The starting design was an antibody Fv set against a bacterial monooxygenase. All the structures and outcomes that follow were computed from predicted complexes, and none was measured.

Target: MTRRVRVLVWHADLGAPEELLETYHQVSRKMAGTAGLLGNELLRSTTEPGTYVLISEWESLAAFRAWDVSDGHLVTVPLRRFRDPRRPGRPFDICEVDAAY

Starting design: VH: EVHLVESGGALVKPGGSLKLSCAASGFTSSILAMSWVRQTPDKRLEWVATITYDGKYKYYPDSVKGQFTISRDNAKNTLYLQMSSLKSEDTAMYYCSIDDYYPKRYWGQGTSVTVSS VL: DVLMTQTPLSLPVSLGDQASISCKSSQSLLFSIDGNNVEWYLQKPGQSPKLLVYKVSKRASGVPDRFSGSGSGTDFTLKISRVEAEDLGTYYCFQQLWLILAFGGGTKLEIK

Computed backbone of the complex, before any changes:
Amino acid sequence: MTRRVRVLVWHADLGAPEELLETYHQVSRKMAGTAGLLGNELLRSTTEPGTYVLISEWESLAAFRAWDVSDGHLVTVPLRRFRDPRRPGRPFDICEVDAAY
Amino acid sequence: EVHLVESGGALVKPGGSLKLSCAASGFTSSILAMSWVRQTPDKRLEWVATITYDGKYKYYPDSVKGQFTISRDNAKNTLYLQMSSLKSEDTAMYYCSIDDYYPKRYWGQGTSVTVSS
Amino acid sequence: DVLMTQTPLSLPVSLGDQASISCKSSQSLLFSIDGNNVEWYLQKPGQSPKLLVYKVSKRASGVPDRFSGSGSGTDFTLKISRVEAEDLGTYYCFQQLWLILAFGGGTKLEIK
Repeated sequence: MTRRVRVLVWHADLGAPEELLETYHQVSRKMAGTAGLLGNELLRSTTEPGTYVLISEWESLAAFRAWDVSDGHLVTVPLRRFRDPRRPGRPFDICEVDAAY
Repeated sequence: EVHLVESGGALVKPGGSLKLSCAASGFTSSILAMSWVRQTPDKRLEWVATITYDGKYKYYPDSVKGQFTISRDNAKNTLYLQMSSLKSEDTAMYYCSIDDYYPKRYWGQGTSVTVSS
Repeated sequence: DVLMTQTPLSLPVSLGDQASISCKSSQSLLFSIDGNNVEWYLQKPGQSPKLLVYKVSKRASGVPDRFSGSGSGTDFTLKISRVEAEDLGTYYCFQQLWLILAFGGGTKLEIK
């Protein structure tokens, strides 16, 4: 019934990959201990240069929603300038884990 | 405090060209995207262009794609809108705008473009 | 492109009436990452638009509490509990999805 959730956010380094990585670490440390957050990873695309995907995993959609409507989500503001401009309308997806092995 | 001042609006004939400018000042920390928005005489507000901070990515609604070109000169903190093949439908007040996430979106006072025979 | 459909286009009222303005987005705005930053602006004659409400329901500084915003998903509402003369003008809803901006068509609030 209740499924884990993965939130994927595409980022671009904008010519400053070290700054993106540093910003990711600072935000992730502030996110530590967030209710319902199981963890996150920053993935570097091997096929699309300068592209990164931040994947966070949540216990449920309800857990993600509770964090999203609270002021806690403002911790992520420093990463927003790195959202991938090649995806100008919606550089993210919010997915329930439908199957896993 | 962010201040935006548009200029370059004029009366032009159909088919003509015009380049608008927006001088921006008061930036403190993050500079995201800058946009042009127009208000037509019937008071409708329409987005017409967005450019990223580094100037590499430019986006337009289908209605003006191929007709308008947004650009910026970061050394001068100036945003531009090059308009060509102007039609009467392009008559509007043109505003520049910037999203400074932490308190609100900023707007200039606008510059008026009239396309008339 | 994202579309914001605003109704009504004209809203005649008497002073003291409640007023309600609806805005519908062509895309669901369920989360703040979606740009759940629906804003409402008031433009008085001869002036630029002024922010009333941001993040769906938060009033901008100096905005009276008779203004309230609400909504989620695709449907958003601005309510004025008791209309005063200073509230007359044209109201716009607005959203931004990252680099894409969209406005409602406007609602002219005017005296009957």

Binder residues carry H: or L: for the heavy or light chain, numbered sequentially along each, and target residues have no prefix. The Fv lay across a helical stretch of the target, neighbouring strands and a loop rich in proline and arginine, running from R83 to P91. CDR-L3 and CDR-H2 covered that loop, while CDR-H3 rested on L74, V77 and R80. CDR-L1 reached between the helix bearing F64 and D68 and the strand residues V9, F92 and I94.

## Variant 1: H:S30N

H:S30, in CDR-H1, had no consistent contact with the target. In the H:S30N variant, predicted recognition of the target was intact, and the starting design remained the parent sequence. The asparagine only grazed V77. H:L32 settled against R80 while H:Y57 let go of R86, so the small rearrangements may have cancelled out.

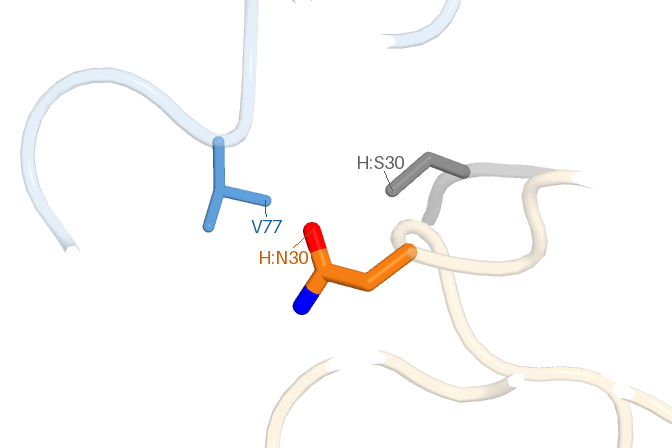
H:S30N near V77, with the old binder laid onto the new pose; in the close-ups the old side chain is gray, the new one orange and the target's residues blue. Each close-up shows one of several predicted models, with close polar atoms joined by dashes; the discussion ignores those that don't recur across predictions.

## Variant 2: H:Y57T, H:Y59R and L:F31G

In CDR-H2, H:Y57 lay on P85 and R86, and H:Y59 covered P85 and P88 while hydrogen-bonding to the P85 backbone. In CDR-L1, L:F31 sat among L61, F64, R65, D68 and I94. The triple variant was predicted to lose much of its affinity and was dropped. No reliable pose emerged. Aromatic rings pack well against prolines and hydrophobic patches, so stripping them from two parts of the interface probably cost too much, though no one mutation could be blamed.

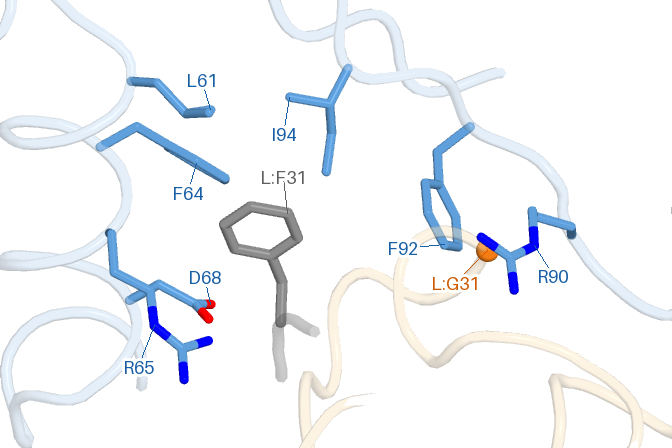
L:F31G, laid onto the earlier design's pose, with L61, F64, R65, D68, R90, F92 and I94.

## Variant 3: L:S32R and L:L99V

L:S32 hydrogen-bonded to D68 through both side chain and backbone, and leaned on H73. L:L99, in CDR-L3, covered P85 and P88 and made a backbone-to-backbone hydrogen bond with P88. Given these mutations, the model expected plainly diminished binding, and neither was kept. The arginine reached the backbone of D68, V69 and S70 but left H73. The valine still touched P88, without the P85 contact or the hydrogen bond, and L:I100 also came off P88. A looser hold on the proline loop was a plausible cause, but the arginine may have contributed.

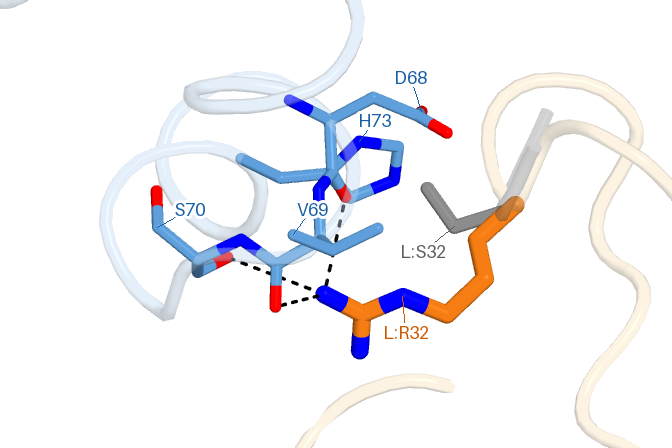
L:S32R with D68, V69, S70 and H73.

## Variant 4: L:S32N

Here the serine that contacted D68 and H73 was changed alone. L:S32N was likely a wash for binding, and the parent sequence stood. Asparagine kept only the bond from its backbone to D68, while H:L32 again found R80. The serine hydroxyl therefore seemed dispensable.

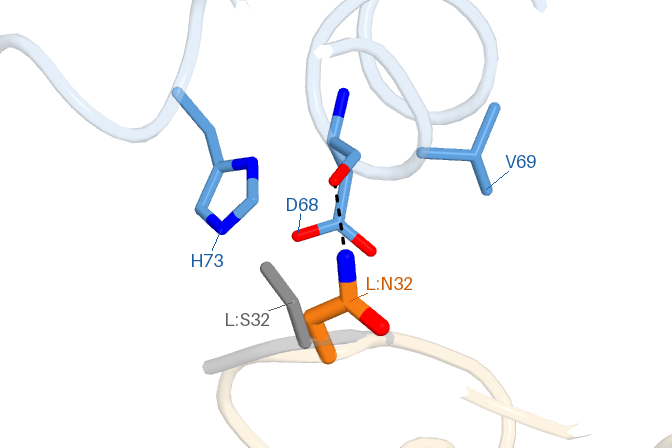
L:S32N with D68, V69 and H73.

## Variant 5: H:Y53F, H:Y101D and L:F31Y

H:Y53, in CDR-H2, had no lasting contact. H:Y101, in CDR-H3, lay against V77 and R80, and L:F31 occupied the patch around L61, F64 and I94. With these mutations, the complex was predicted to form more readily, and the variant became the parent sequence.

H:F53 now packed against L14, and L:Y31 held L61 and I94, while H:D101 only brushed V77 and R80. Elsewhere, H:L32 met R80, L:W98 hydrogen-bonded to the D84 backbone, and L:I33 left F92. Phenylalanine suits a leucine neighbour, and an acid may suit so arginine-rich a surface, but their contributions could not be separated.

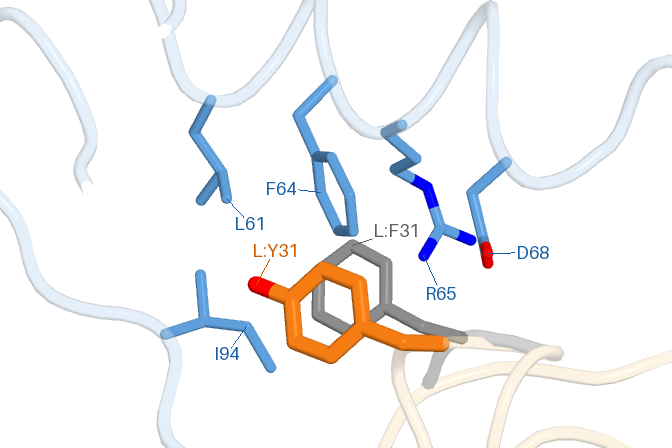
L:F31Y with L61, F64, R65, D68 and I94.

## Variant 6: H:S30N

H:S30 still made no regular contact in the new parent sequence. With H:S30N in this background, modelled recognition was essentially unchanged, and the mutation was not retained. The asparagine also stayed clear of the target, and the only addition was H:D101 packing on V77.

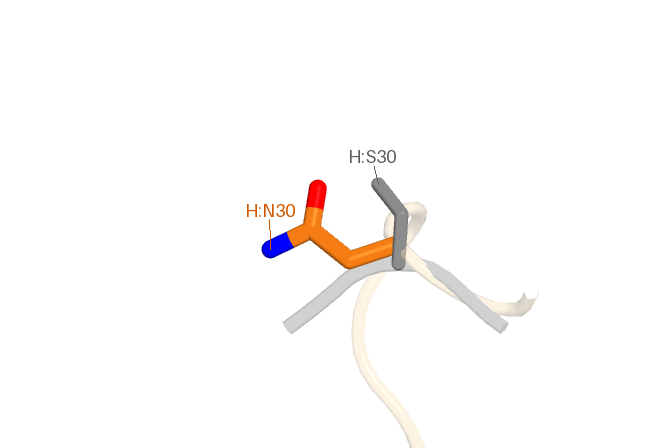
H:S30N, with no target residue close enough to be drawn.

## Variant 7: H:A33S

H:A33, also in CDR-H1, did not engage the target. The H:A33S variant was expected to keep the affinity of the parent sequence, which stayed in place. The serine made no contact either. Across the interface, L:I33 picked up F92, I94 and a hydrogen bond from its backbone to H73, with no clear benefit.

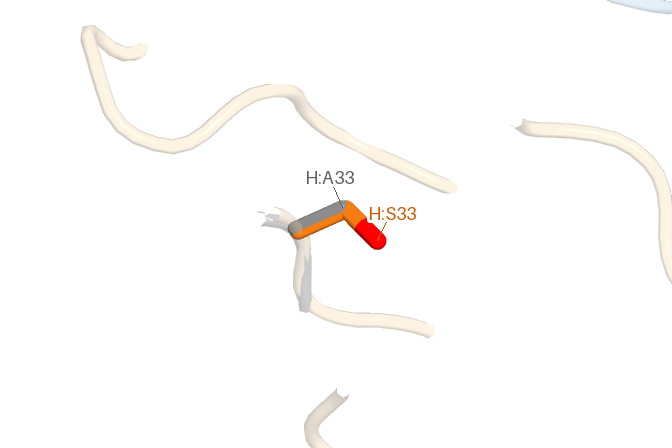
H:A33S, with no target residue near enough to show.

## Variant 8: L:I33T

In the parent sequence, L:I33 of CDR-L1 packed against F64 and bonded to D68 through its backbone. Given L:I33T, the model expected binding to be unaltered, and isoleucine was kept. Threonine preserved the backbone bond but lost F64. Next door, L:D34 exchanged its salt bridge with R83 for a hydrogen bond from its backbone. The F64 contact apparently mattered little at this position.

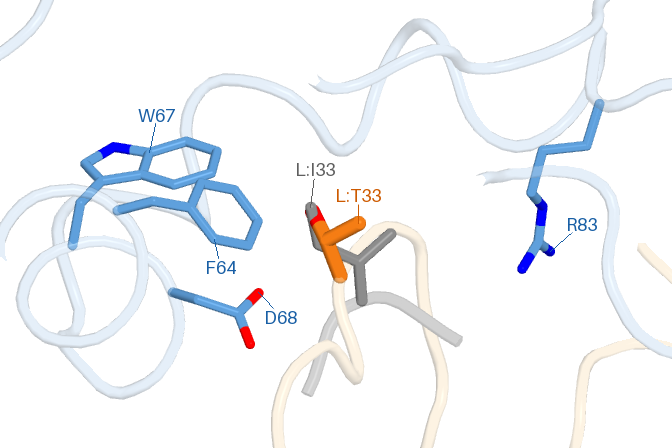
L:I33T with F64, W67, D68 and R83.

## Variant 9: L:I33S

The same isoleucine, on F64 and D68, was shortened to serine. L:I33S was likely neutral for binding and was not adopted. Serine kept the backbone bond, added a side-chain hydrogen bond to D68 and touched H73. These contacts may have made up for whatever packing was lost.

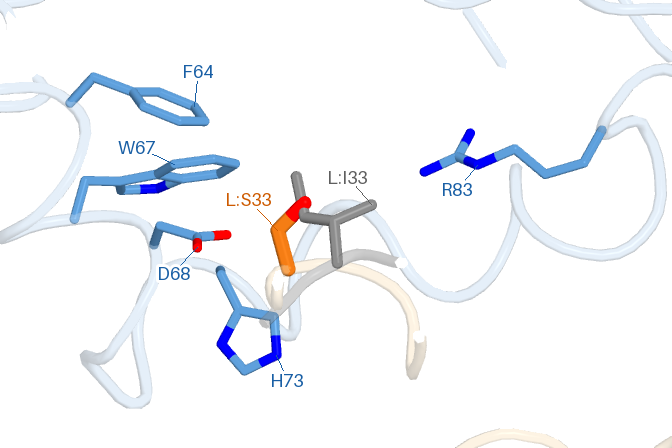
L:I33S with F64, W67, D68, H73 and R83.

## Variant 10: H:S30N and H:A33S

These CDR-H1 mutations were now combined, at positions that had no stable contacts in the parent sequence. With both, the complex was predicted to form more readily, and the pair was carried forward. H:N30 only skimmed R81 and H:S33 touched nothing, but the backbones of H:D100 and L:I33 gained hydrogen bonds to R80 and H73, respectively. Neither mutation had helped alone, and their own contacts did not explain the gain. Together they may have altered how the loop was seated.

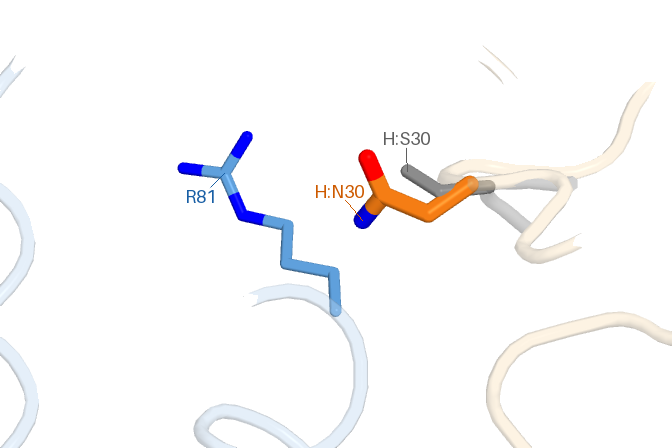
H:S30N beside R81.

## Variant 11: H:L32F

H:L32, in CDR-H1, by now packed against the helical arginines R80 and R81. In the H:L32F variant, predicted recognition was far poorer, so leucine stayed. The phenylalanine found no settled contact. H:I31 and H:F53 moved onto R81 and L:W98 onto R80, but the hydrogen bonds from H:D100 to R80 and from L:W98 to D84 disappeared, as did the H:Y57 contact with R86. The ring probably could not fit where leucine had lain along the arginines, and disturbed its surroundings.

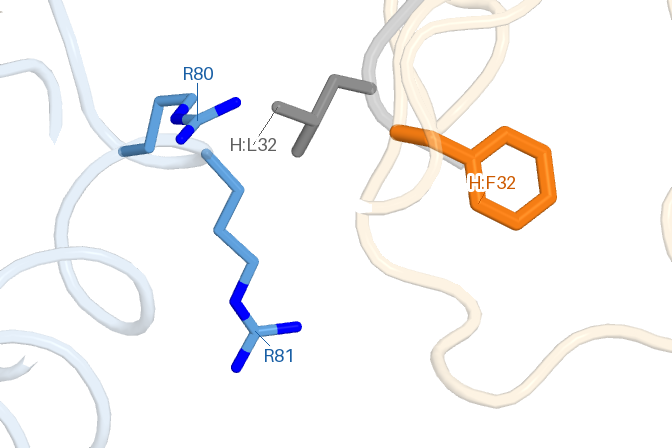
H:L32F with R80 and R81.

## Variant 12: H:Y59K and L:D34S

H:Y59 hydrogen-bonded to the P85 backbone and covered P88. L:D34, in CDR-L1, formed salt bridges with R80 and R83 and bonded to H73 through its backbone. This variant was predicted to suffer a large loss of affinity and was discarded. It gave no trustworthy pose. Removing an acid and adding a base likely suited the arginine-rich surface poorly, and a ring was lost from the proline loop as well. Either mutation, or both, could have been responsible.

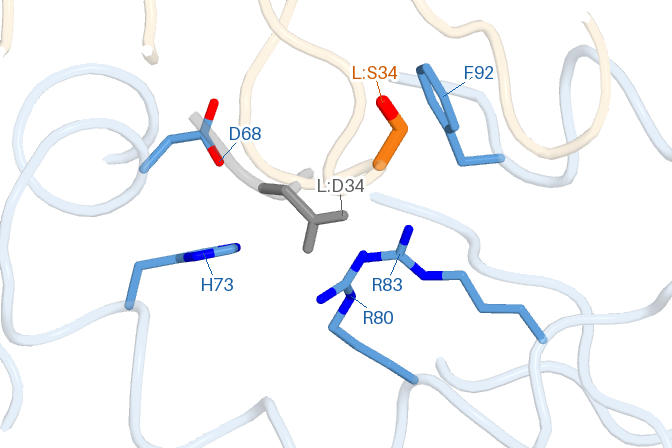
L:D34S, laid onto the earlier design's pose, with D68, H73, R80, R83 and F92.

## Variant 13: H:P103N

H:P103, in CDR-H3, made only glancing contact with R80. Given H:P103N, the model expected improved binding, and this became the parent sequence. The asparagine lay lightly against R80 and R83. H:F53 gained R81 and L:Q27 hydrogen-bonded to R90, while R80 lost a salt bridge with H:D99 and the backbone bond from H:D100. That trade did not obviously account for the result, though removing proline may have let the loop relax.

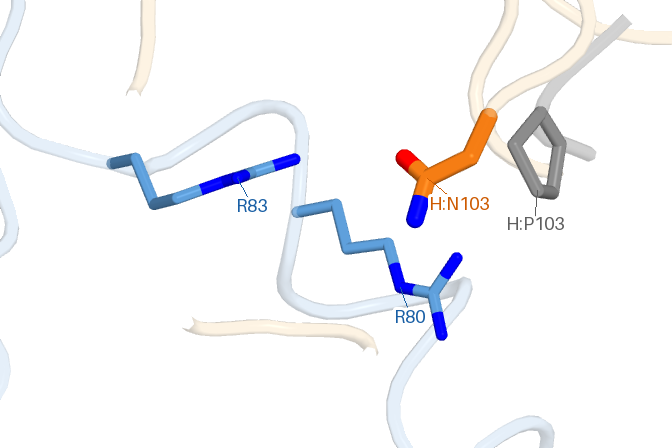
H:P103N with R80 and R83.

## Variant 14: L:K55Q, L:K58N and L:L97N

In CDR-L2, L:K55 had no persistent contact and L:K58 just reached V69. L:L97, in CDR-L3, lay on G89, R90 and F92. The combination was likely a wash for binding and was set aside. L:Q55 grazed D68 and V69, and L:N58 stood free. L:N97 still packed on G89 and F92 and added a hydrogen bond to the G89 backbone. That bond may have offset the loss of the L:Q27 bond to R90 and the close approach of L:D34 to the like-charged D68.

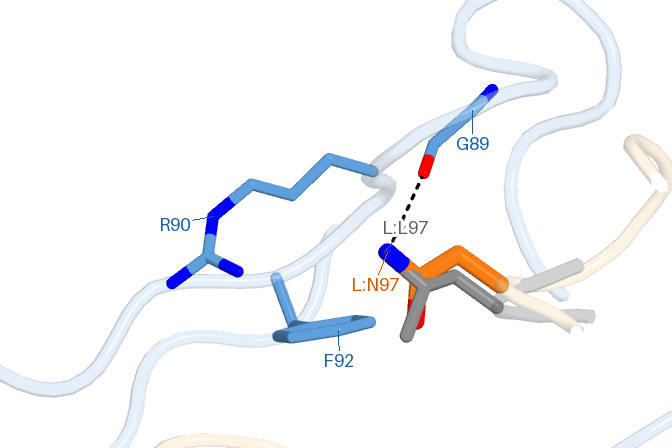
L:L97N with G89, R90 and F92.

## Variant 15: L:Y31R and L:I33L

L:Y31 sat among L61, F64, R65 and I94, and L:I33 now rested on V9, R83 and F92. With these mutations, the complex was predicted to form far less readily, and both were rejected. The leucine kept V9 and F92, but the arginine left the hydrophobic patch and only brushed R65, R90 and F92. H:L32 lost R81, and the hydrogen bonds from L:Q27 to R90 and from L:W98 to D84 went too. Since L:I33 had tolerated other substitutions, replacing the ring with a positive charge among target arginines was the likelier cause, though it was not tested alone.

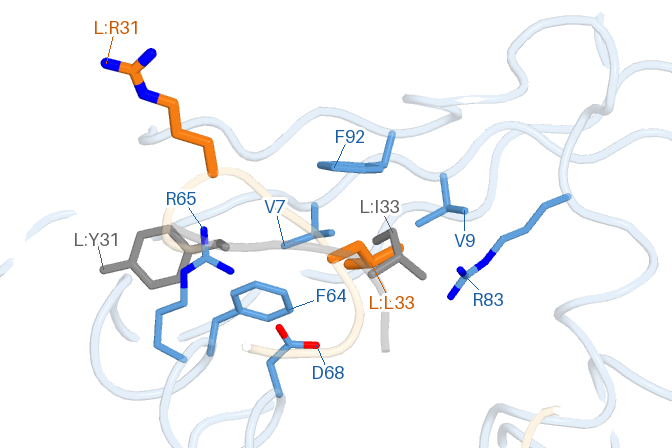
L:I33L and L:Y31R with V7, V9, F64, R65, D68, R83 and F92.

## Variant 16: L:I33W

The isoleucine on V9, R83 and F92 was enlarged to tryptophan. In the L:I33W variant, predicted recognition was about the same, and the parent sequence was retained. The indole spread over V9, F64, W67, D68 and F92, and L:N36 gained F92. However, L:Q27 lost its bond to R90 and L:D34 its bond to H73, which may explain why the extra packing brought no advantage.

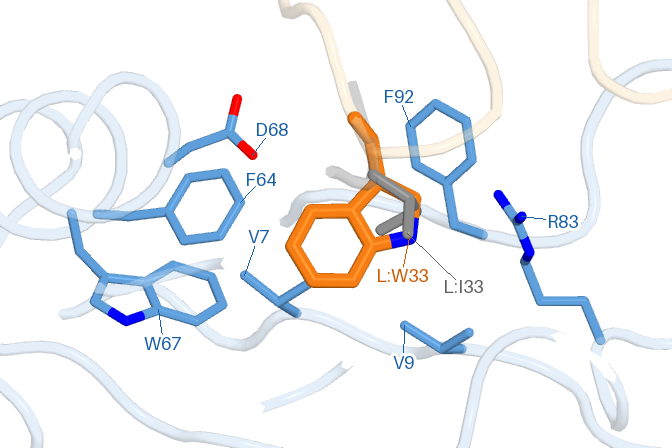
L:I33W with V7, V9, F64, W67, D68, R83 and F92.

## The final design and its site

The best design was variant 13, carrying H:S30N, H:A33S, H:Y53F, H:Y101D, H:P103N and L:F31Y. Its interface was modelled with confidence, and its predicted binding was far better than that of the start.

Final design: VH: EVHLVESGGALVKPGGSLKLSCAASGFTSNILSMSWVRQTPDKRLEWVATITFDGKYKYYPDSVKGQFTISRDNAKNTLYLQMSSLKSEDTAMYYCSIDDDYNKRYWGQGTSVTVSS VL: DVLMTQTPLSLPVSLGDQASISCKSSQSLLYSIDGNNVEWYLQKPGQSPKLLVYKVSKRASGVPDRFSGSGSGTDFTLKISRVEAEDLGTYYCFQQLWLILAFGGGTKLEIK

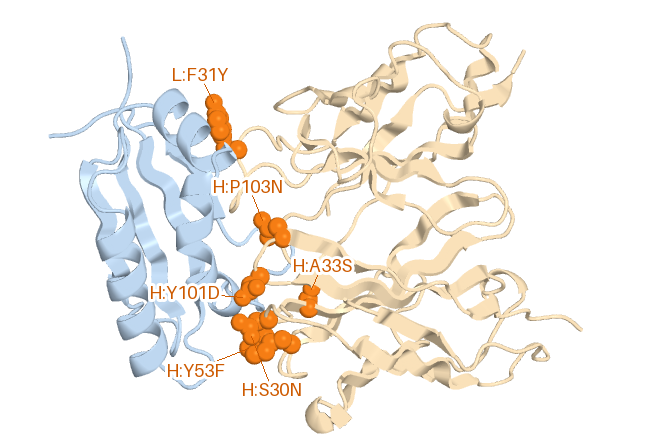
The whole final complex, with the target pale blue, the binder pale orange and the side chains that differ from the start as orange spheres.

The predictions favored rings and hydrophobic side chains over the target's proline loop, supplied by H:Y57, H:Y59, L:W98, L:L99 and L:I100, with hydrogen bonds to the backbone of D84, P85 and P88. They favored an aromatic at L:31 for the patch formed by L61, F64 and I94. Around R80, R81 and R83, the preferred design had leucine at H:32 and an acid at L:34, with H:F53 against L14 and H:D101 against V77. Asparagine at H:103 and the pairing of H:N30 with H:S33 helped, probably indirectly.

L:33 accepted side chains from serine to tryptophan, and L:32 accepted asparagine, so extra contacts alone were no guide to predicted affinity. The clearest thing to avoid was phenylalanine at H:32. On the evidence of combined mutations, the predictions also argued against replacing the rings at H:59 or L:31, especially with positive charges, removing the acid at L:34, or shortening L:L99.